# Fitting a nanobody to a four helix bundle

An asparagine projects from a helix of our target, a four helix bundle protein from Bacteroidota. Its amide can both donate and accept hydrogen bonds, and three consecutive residues of the starting nanobody meet it.

Target: MHNYKELKIWKKSMDLVENIFQLIANFPDSEKYGLIYQIKRSAISVPSNIAEGAGRNSNKDFSRFLSISKGSLNELNTQLIISYRLNFIDSKVLDQLDDTINEIHKMIYKFNQSLDFK

Starting nanobody: QLQLQESGPGLVKPSETLSLTCTVSGGSVSEGGAYWGWIRQPPGKGLEWIGHILGKSLTDYNPSLENRVTISVDTSKNQFSLKLSSVTAADTAVYYCARSRRRNGRTLRMDVRGQGTLVTVSS

A model of the two together, with the target as the first chain:
Amino acid sequence: MHNYKELKIWKKSMDLVENIFQLIANFPDSEKYGLIYQIKRSAISVPSNIAEGAGRNSNKDFSRFLSISKGSLNELNTQLIISYRLNFIDSKVLDQLDDTINEIHKMIYKFNQSLDFK
Amino acid sequence: QLQLQESGPGLVKPSETLSLTCTVSGGSVSEGGAYWGWIRQPPGKGLEWIGHILGKSLTDYNPSLENRVTISVDTSKNQFSLKLSSVTAADTAVYYCARSRRRNGRTLRMDVRGQGTLVTVSS
Repeated sequence: MHNYKELKIWKKSMDLVENIFQLIANFPDSEKYGLIYQIKRSAISVPSNIAEGAGRNSNKDFSRFLSISKGSLNELNTQLIISYRLNFIDSKVLDQLDDTINEIHKMIYKFNQSLDFK
Repeated sequence: QLQLQESGPGLVKPSETLSLTCTVSGGSVSEGGAYWGWIRQPPGKGLEWIGHILGKSLTDYNPSLENRVTISVDTSKNQFSLKLSSVTAADTAVYYCARSRRRNGRTLRMDVRGQGTLVTVSS
């Protein structure tokens, strides 16, 4: 069992969620139940599944939840690219968020490699 | 009412780091959708945008300064800051902190500015 609040992957994912929520606060209200809603769910899912996996009794289960978090990162990245193409965010913001998402992917990969699947 | 107040040394030696802090009152530096930024006006010249930060780490800096600039937020003190390294006499200016917001995800508009602080770079 892992204390999820101490995991670097969880902490960095929480920071990502905070940045995402501040970013979308300026998105048009017409997207409240569309793109904004989808972005919120994808972003929250990343640290939520890390925390869920950490509460499991096996490293194999933990790894499965980490895979769900990776999927949520890809979904979020796609939604940010859509946001850029709709001119809701600029390329500088997209590039920085891409870098953060890629860092979390790499950190999850390294963490997953350290898990012992006994 | 939201107010911004610059603070920091008024005199900085060449090659050193200029360090300024902006204290936010009547509001929160954690306010969603707010860009916390710095602008400056050298003597006899127009305003020059330095950069801004959204959230904890989404920064955008003037390309002419980007290798020397760091803007950061301290939520515990309700402040944000500017560090400009390797200063020269060309960095002498009145420095202002500012809040900007995007209207419907589009135009970034400055809606609050501090009163400004003169920083002189001189040996």

Every structure and binding effect here is a computed, presumably reasonable guess rather than a measurement. Numbering runs sequentially along each chain, without an antibody scheme.

That asparagine is target N19, contacted by binder K56, S57 and L58 in CDR2. Further along the target, CDR1 meets Q22 and N26, and CDR3 reaches N26 and D90. Each candidate mutates the parent, meaning the best binder so far.

## 1. K56Y+G105F

As a result of K56Y+G105F, predicted affinity falls. Binder K56 forms salt bridges with target D15 and E18, while binder G105 bonds backbone to backbone with target N26. The candidate cannot be placed reliably, so lost charge and added bulk are only possible causes.

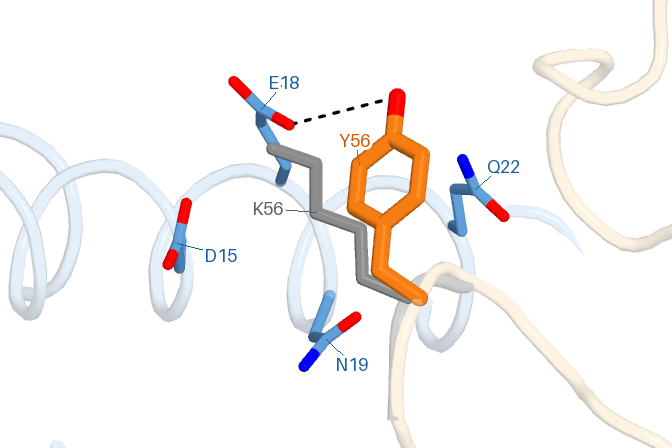
K56Y, with the old side chain in gray, the new one in orange, and target D15, E18, N19 and Q22 in blue. These views use one predicted model apiece and draw its polar contacts as dashes; the text goes by what most predictions agree on, which may be fewer bonds.

## 2. G32L+G105Q

The G32L+G105Q candidate's modelled affinity is higher than the parent's. Binder G32 only grazes the target, whereas leucine rests against target F21 and Q22, plausibly burying nonpolar surface. Binder Q105 gives up the backbone bond to target N26 and finds no stable partner. Elsewhere, a backbone bond to target Q22 appears at binder E31 and another disappears at G33, while binder R102 loses its salt bridge. Both mutations carry forward.

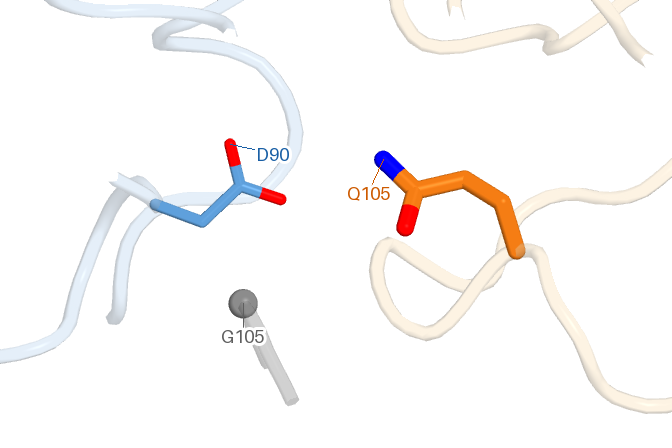
G105Q and target D90, with the old binder overlaid on the new pose.

## 3. L54T

Applied to this binder, L54T is predicted to be severely detrimental. In CDR2, L54 lies against target Q22 and L23, and with threonine no dependable pose emerges. The shorter, more polar side chain probably cannot cover that patch.

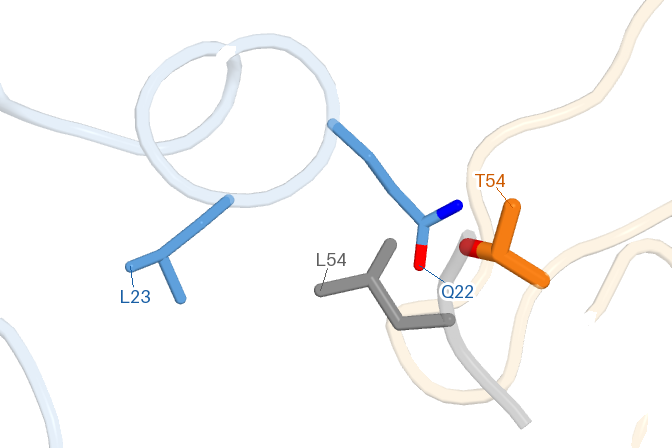
L54T beside target Q22 and L23.

## 4. L32I+D60L

The L32I+D60L candidate's engagement with the target is expected to fade. Isoleucine keeps contact with target Q22 but misses F21. In CDR2, binder L60 leans on target K92 without aspartate's salt bridge, although binder E66 gains one with that lysine. Either loss could account for the decline.

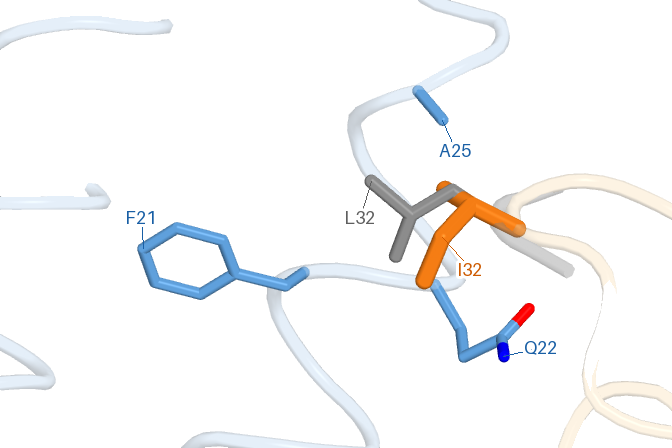
L32I with target F21, Q22 and A25.

## 5. G55L+S57Y

Introducing G55L+S57Y is predicted to lower binding sharply. Binder L55 reaches target E18 and Q22 where glycine made little contact, and binder Y57 trades serine's hydrogen bond to target N19 for packing against N19 and T100. Binder K56 loses its backbone bond to target N19. Replacing a flexible glycine may distort CDR2, but the pair does not isolate a cause.

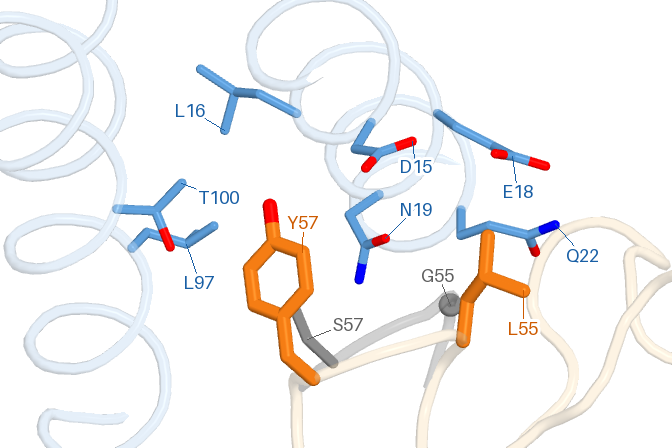
G55L+S57Y facing target E18, N19, Q22 and T100.

## 6. L32N+L58N

For L32N+L58N, the computed call is much worse. Binder L32 covers target F21 and Q22, and binder L58 covers target N19 and L97. With two asparagines, the pose becomes uncertain. Amides are costly to bury without hydrogen bond partners, which may explain the drop.

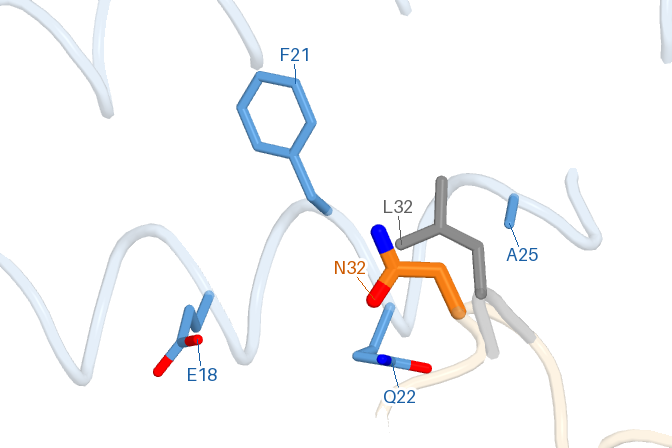
L32N overlaid on the parent's pose, with target E18, F21, Q22 and A25.

## 7. L58Y

With L58Y, a great deal of predicted affinity is lost. Leucine fits against target N19 and L97, but tyrosine yields no trustworthy placement. This single mutation suggests that the space is poorly suited to a large ring with a polar tip.

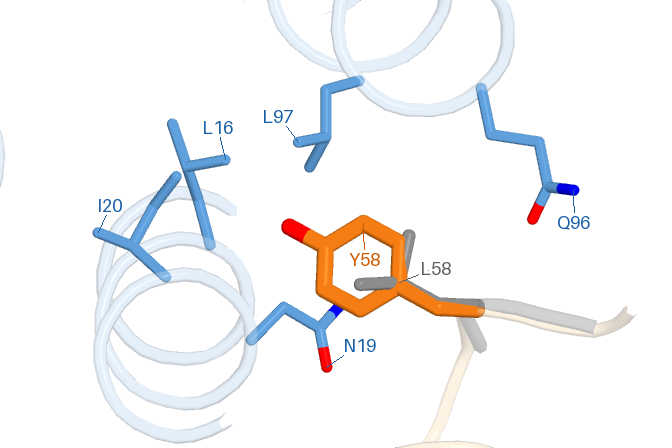
L58Y superimposed on the parent's pose, near target N19, Q96 and L97.

## 8. K56T+S57Y

Compared with the parent, K56T+S57Y has higher predicted affinity. Threonine surrenders the salt bridges to target D15 and E18 but bonds to N19 through both backbone and side chain. Binder Y57 makes a backbone bond to target N19, lies across N19, L97 and T100, and hydrogen bonds to T100. Binder T59 also gains a bond to target Q96.

Candidate 5 contains the same tyrosine, so the accompanying mutation evidently matters. This pair joins the parent.

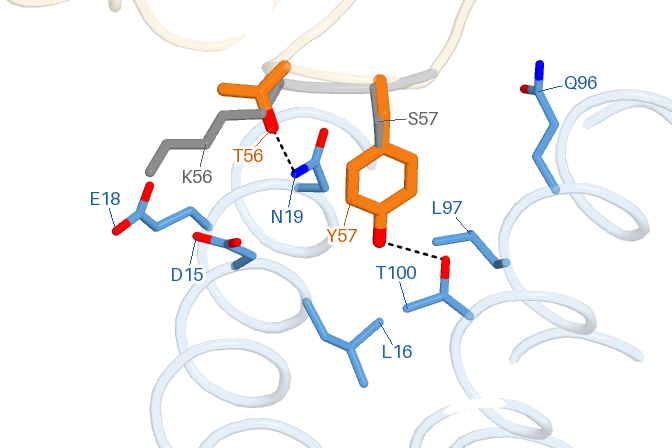
K56T+S57Y with target D15, E18, N19, L97 and T100.

## 9. E31D+Y57S

E31D+Y57S is predicted to be very harmful to binding. Binder position 31 only brushes target Q22 with either acid. Serine at 57 still bonds to target N19 but leaves L97 and T100 uncovered. Loss of the ring is the likelier cause, though it is not tested alone.

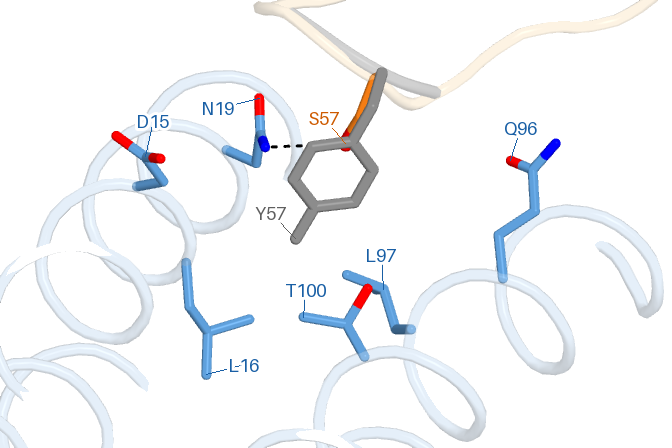
Y57S opposite target N19, L97 and T100.

## 10. T107E

With T107E, modelled engagement with the target intensifies. Neither residue at this CDR3 position touches the target consistently, so direct contacts do not explain the gain. Binder Q105 acquires a bond to the backbone of target N26 while binder G33 loses its bond to N26, perhaps reflecting a loop adjustment. T107E is kept.

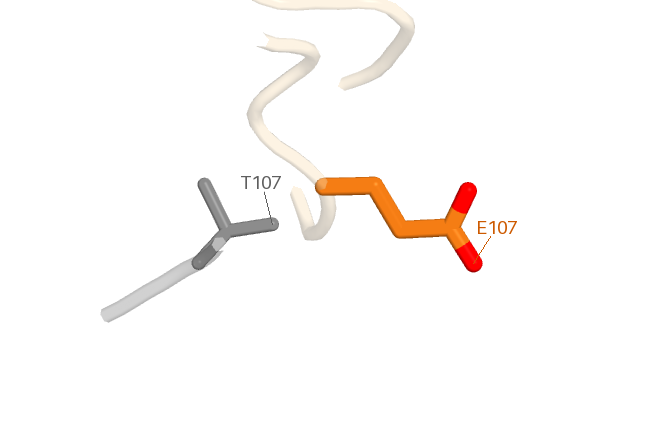
T107E with the old binder overlaid on the new pose and no target residue near enough to draw.

## 11. G33S+Y35L

Introducing G33S+Y35L is expected to lower binding greatly. In CDR1, serine retains glycine's backbone bond to target Q22 and adds a bond to N26, while leucine loses tyrosine's faint contact with target N26. These small changes do not explain so large a fall. The loop's shape may depend on the glycine, the ring or both.

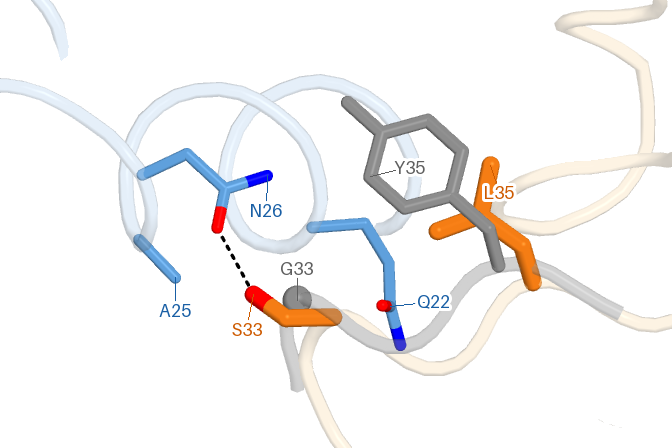
G33S+Y35L near target Q22, A25 and N26.

## 12. R102K

For R102K, the computed call is no real difference. Both long, positive side chains lie against target N26, so this CDR3 contact apparently does not need arginine's guanidinium group. The parent keeps R102.

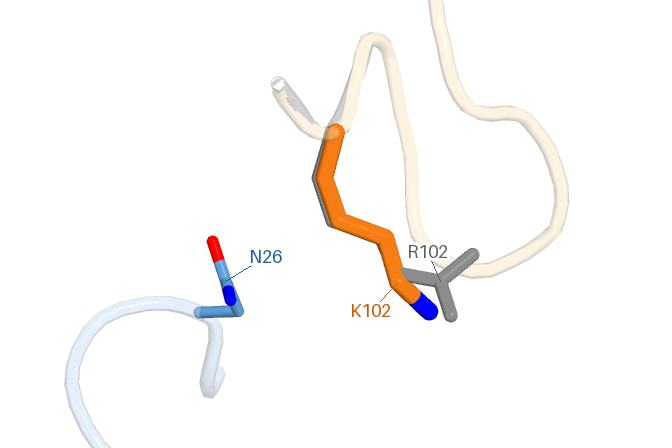
R102K beside target N26.

## 13. Y57L+Q105V

As a result of Y57L+Q105V, modelled affinity declines. Leucine still meets target N19 and T100 but no longer L97. Valine loses glutamine's contact with target P28 and, lacking an amide side chain, its bond to the N26 backbone. Binder R102 also leaves target N26. New contacts from binder L58 to target L23 and V93 seemingly fail to compensate.

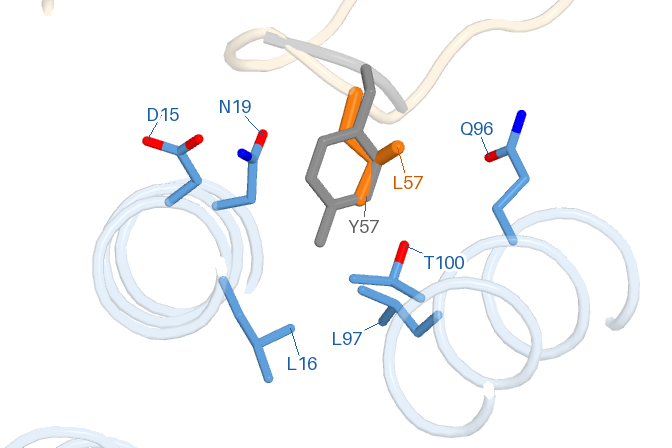
Y57L with target N19, L97 and T100.

## 14. D60N

The D60N candidate's predicted affinity is about the same as the parent's. Binder D60 forms a salt bridge with target K92 but also sits near the negative target D90. Neutral asparagine hardly reaches the lysine, so losing attraction and repulsion together may roughly cancel. D60 stays.

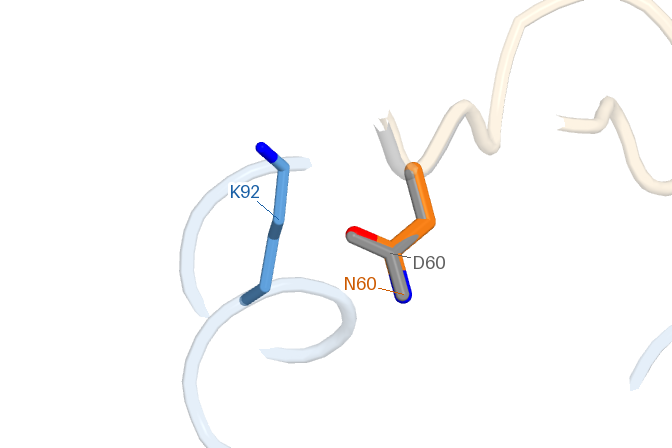
D60N beside target K92.

## 15. L32Y

Applied to this parent, L32Y is predicted to be detrimental. Leucine touches both target F21 and Q22, whereas tyrosine touches only F21. A flat ring seems less able than a branched aliphatic chain to span the two.

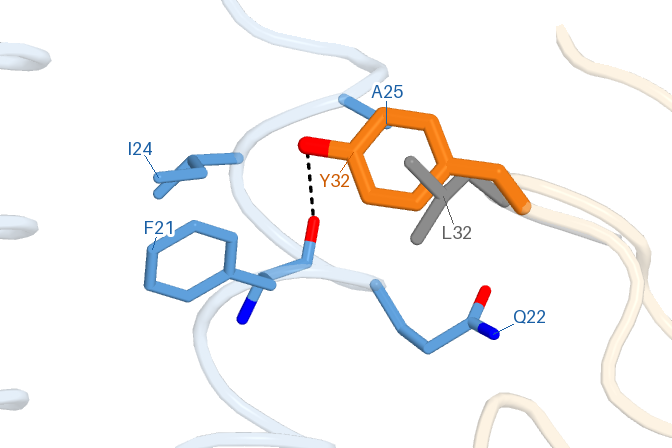
L32Y facing target F21, Q22, I24 and A25.

## 16. G55N+L58Y

The G55N+L58Y candidate's computed engagement fades steeply. In the parent, binder G55 skims target N19 and Q22, and binder L58 now rests on target Q96 and L97. The candidate has no convincing pose. L58Y is damaging alone in candidate 7, so we learn little about G55N.

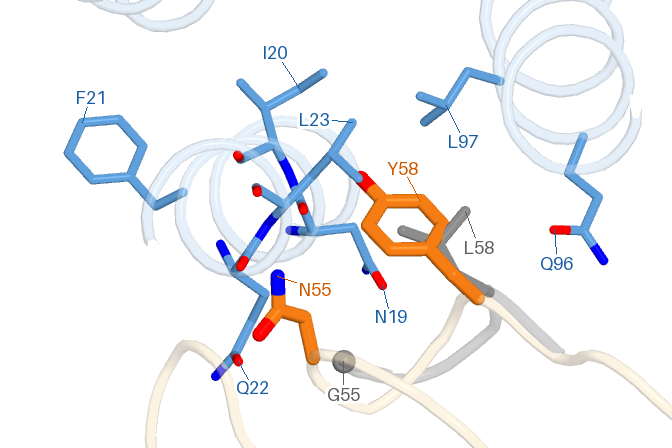
G55N+L58Y overlaid on the parent's pose, with target N19, Q22, Q96 and L97.

## 17. Y35F

Introducing Y35F is expected to leave binding essentially intact. Either ring makes only glancing contact with target N26, and the hydroxyl appears dispensable. Whether the ring itself matters remains open, since candidate 11 also changes binder G33. The parent keeps Y35.

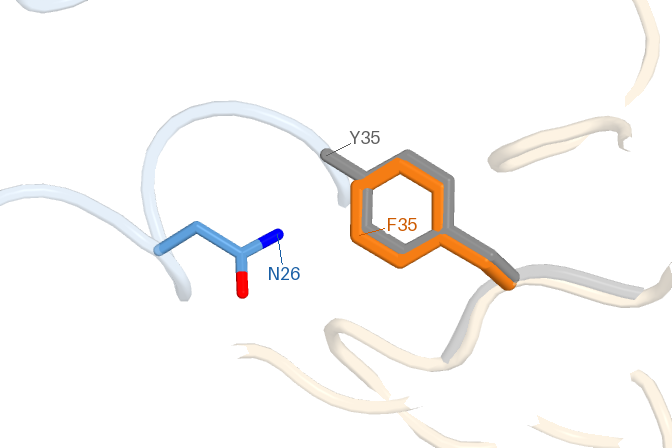
Y35F near target N26.

## 18. G55L+L58N

For G55L+L58N, the predicted call is much worse. The pair adds bulk where glycine skirts target N19 and Q22, and puts an amide where leucine covers target Q96 and L97. No reliable pose results. Each mutation appears in another poorly faring pair, so either could be responsible.

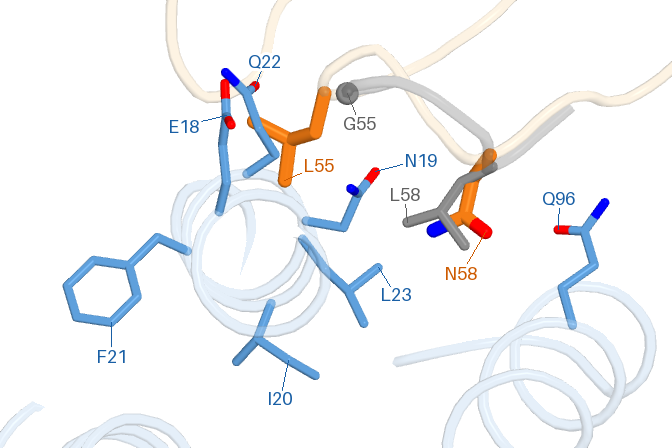
G55L+L58N superimposed on the parent's pose, with target E18, N19, Q22 and Q96.

## What this target wants from a binder

The best design is candidate 10, carrying G32L+K56T+S57Y+G105Q+T107E. Its interface is modelled with confidence, and its predicted binding is far better than the starting nanobody's.

Final nanobody: QLQLQESGPGLVKPSETLSLTCTVSGGSVSELGAYWGWIRQPPGKGLEWIGHILGTYLTDYNPSLENRVTISVDTSKNQFSLKLSSVTAADTAVYYCARSRRRNQRELRMDVRGQGTLVTVSS

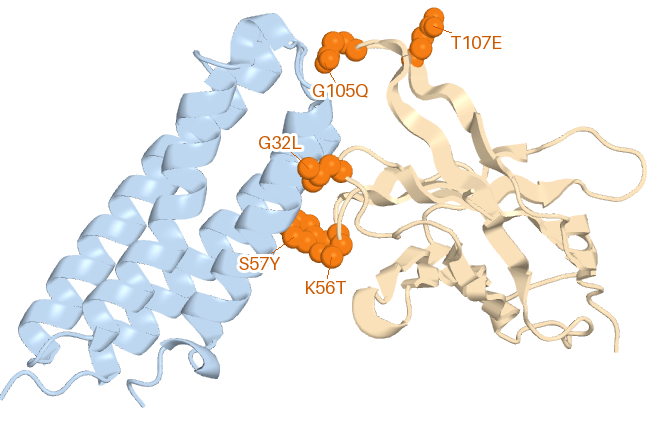
The final complex, with the target in pale blue, the binder in pale orange and side chains that differ from the start as orange spheres.

The predictions favor leucine at three binder positions: 32 against target F21 and Q22, 54 against target Q22 and L23, and 58 against target Q96 and L97. A single substitution at each lowers predicted binding, most severely at 54 and 58.

Around target N19, they favor a small hydrogen bonding residue beside an aromatic one: binder T56 with Y57, whose ring extends to target L97 and T100. The CDR1 backbone adds hydrogen bonds to target Q22, binder T59 to target Q96, and binder Q105 to target N26. Glutamate is preferred to threonine at binder 107, though it has no steady partner.

Salt bridges from binder 56 and 60 appear replaceable, and conservative changes at 35 and 102 are tolerated. The predictions argue against tyrosine at binder 32 or 58 and against small polar replacements for the three leucines. Binder G33 and G55 also seem best left alone, although that evidence comes only from paired mutations.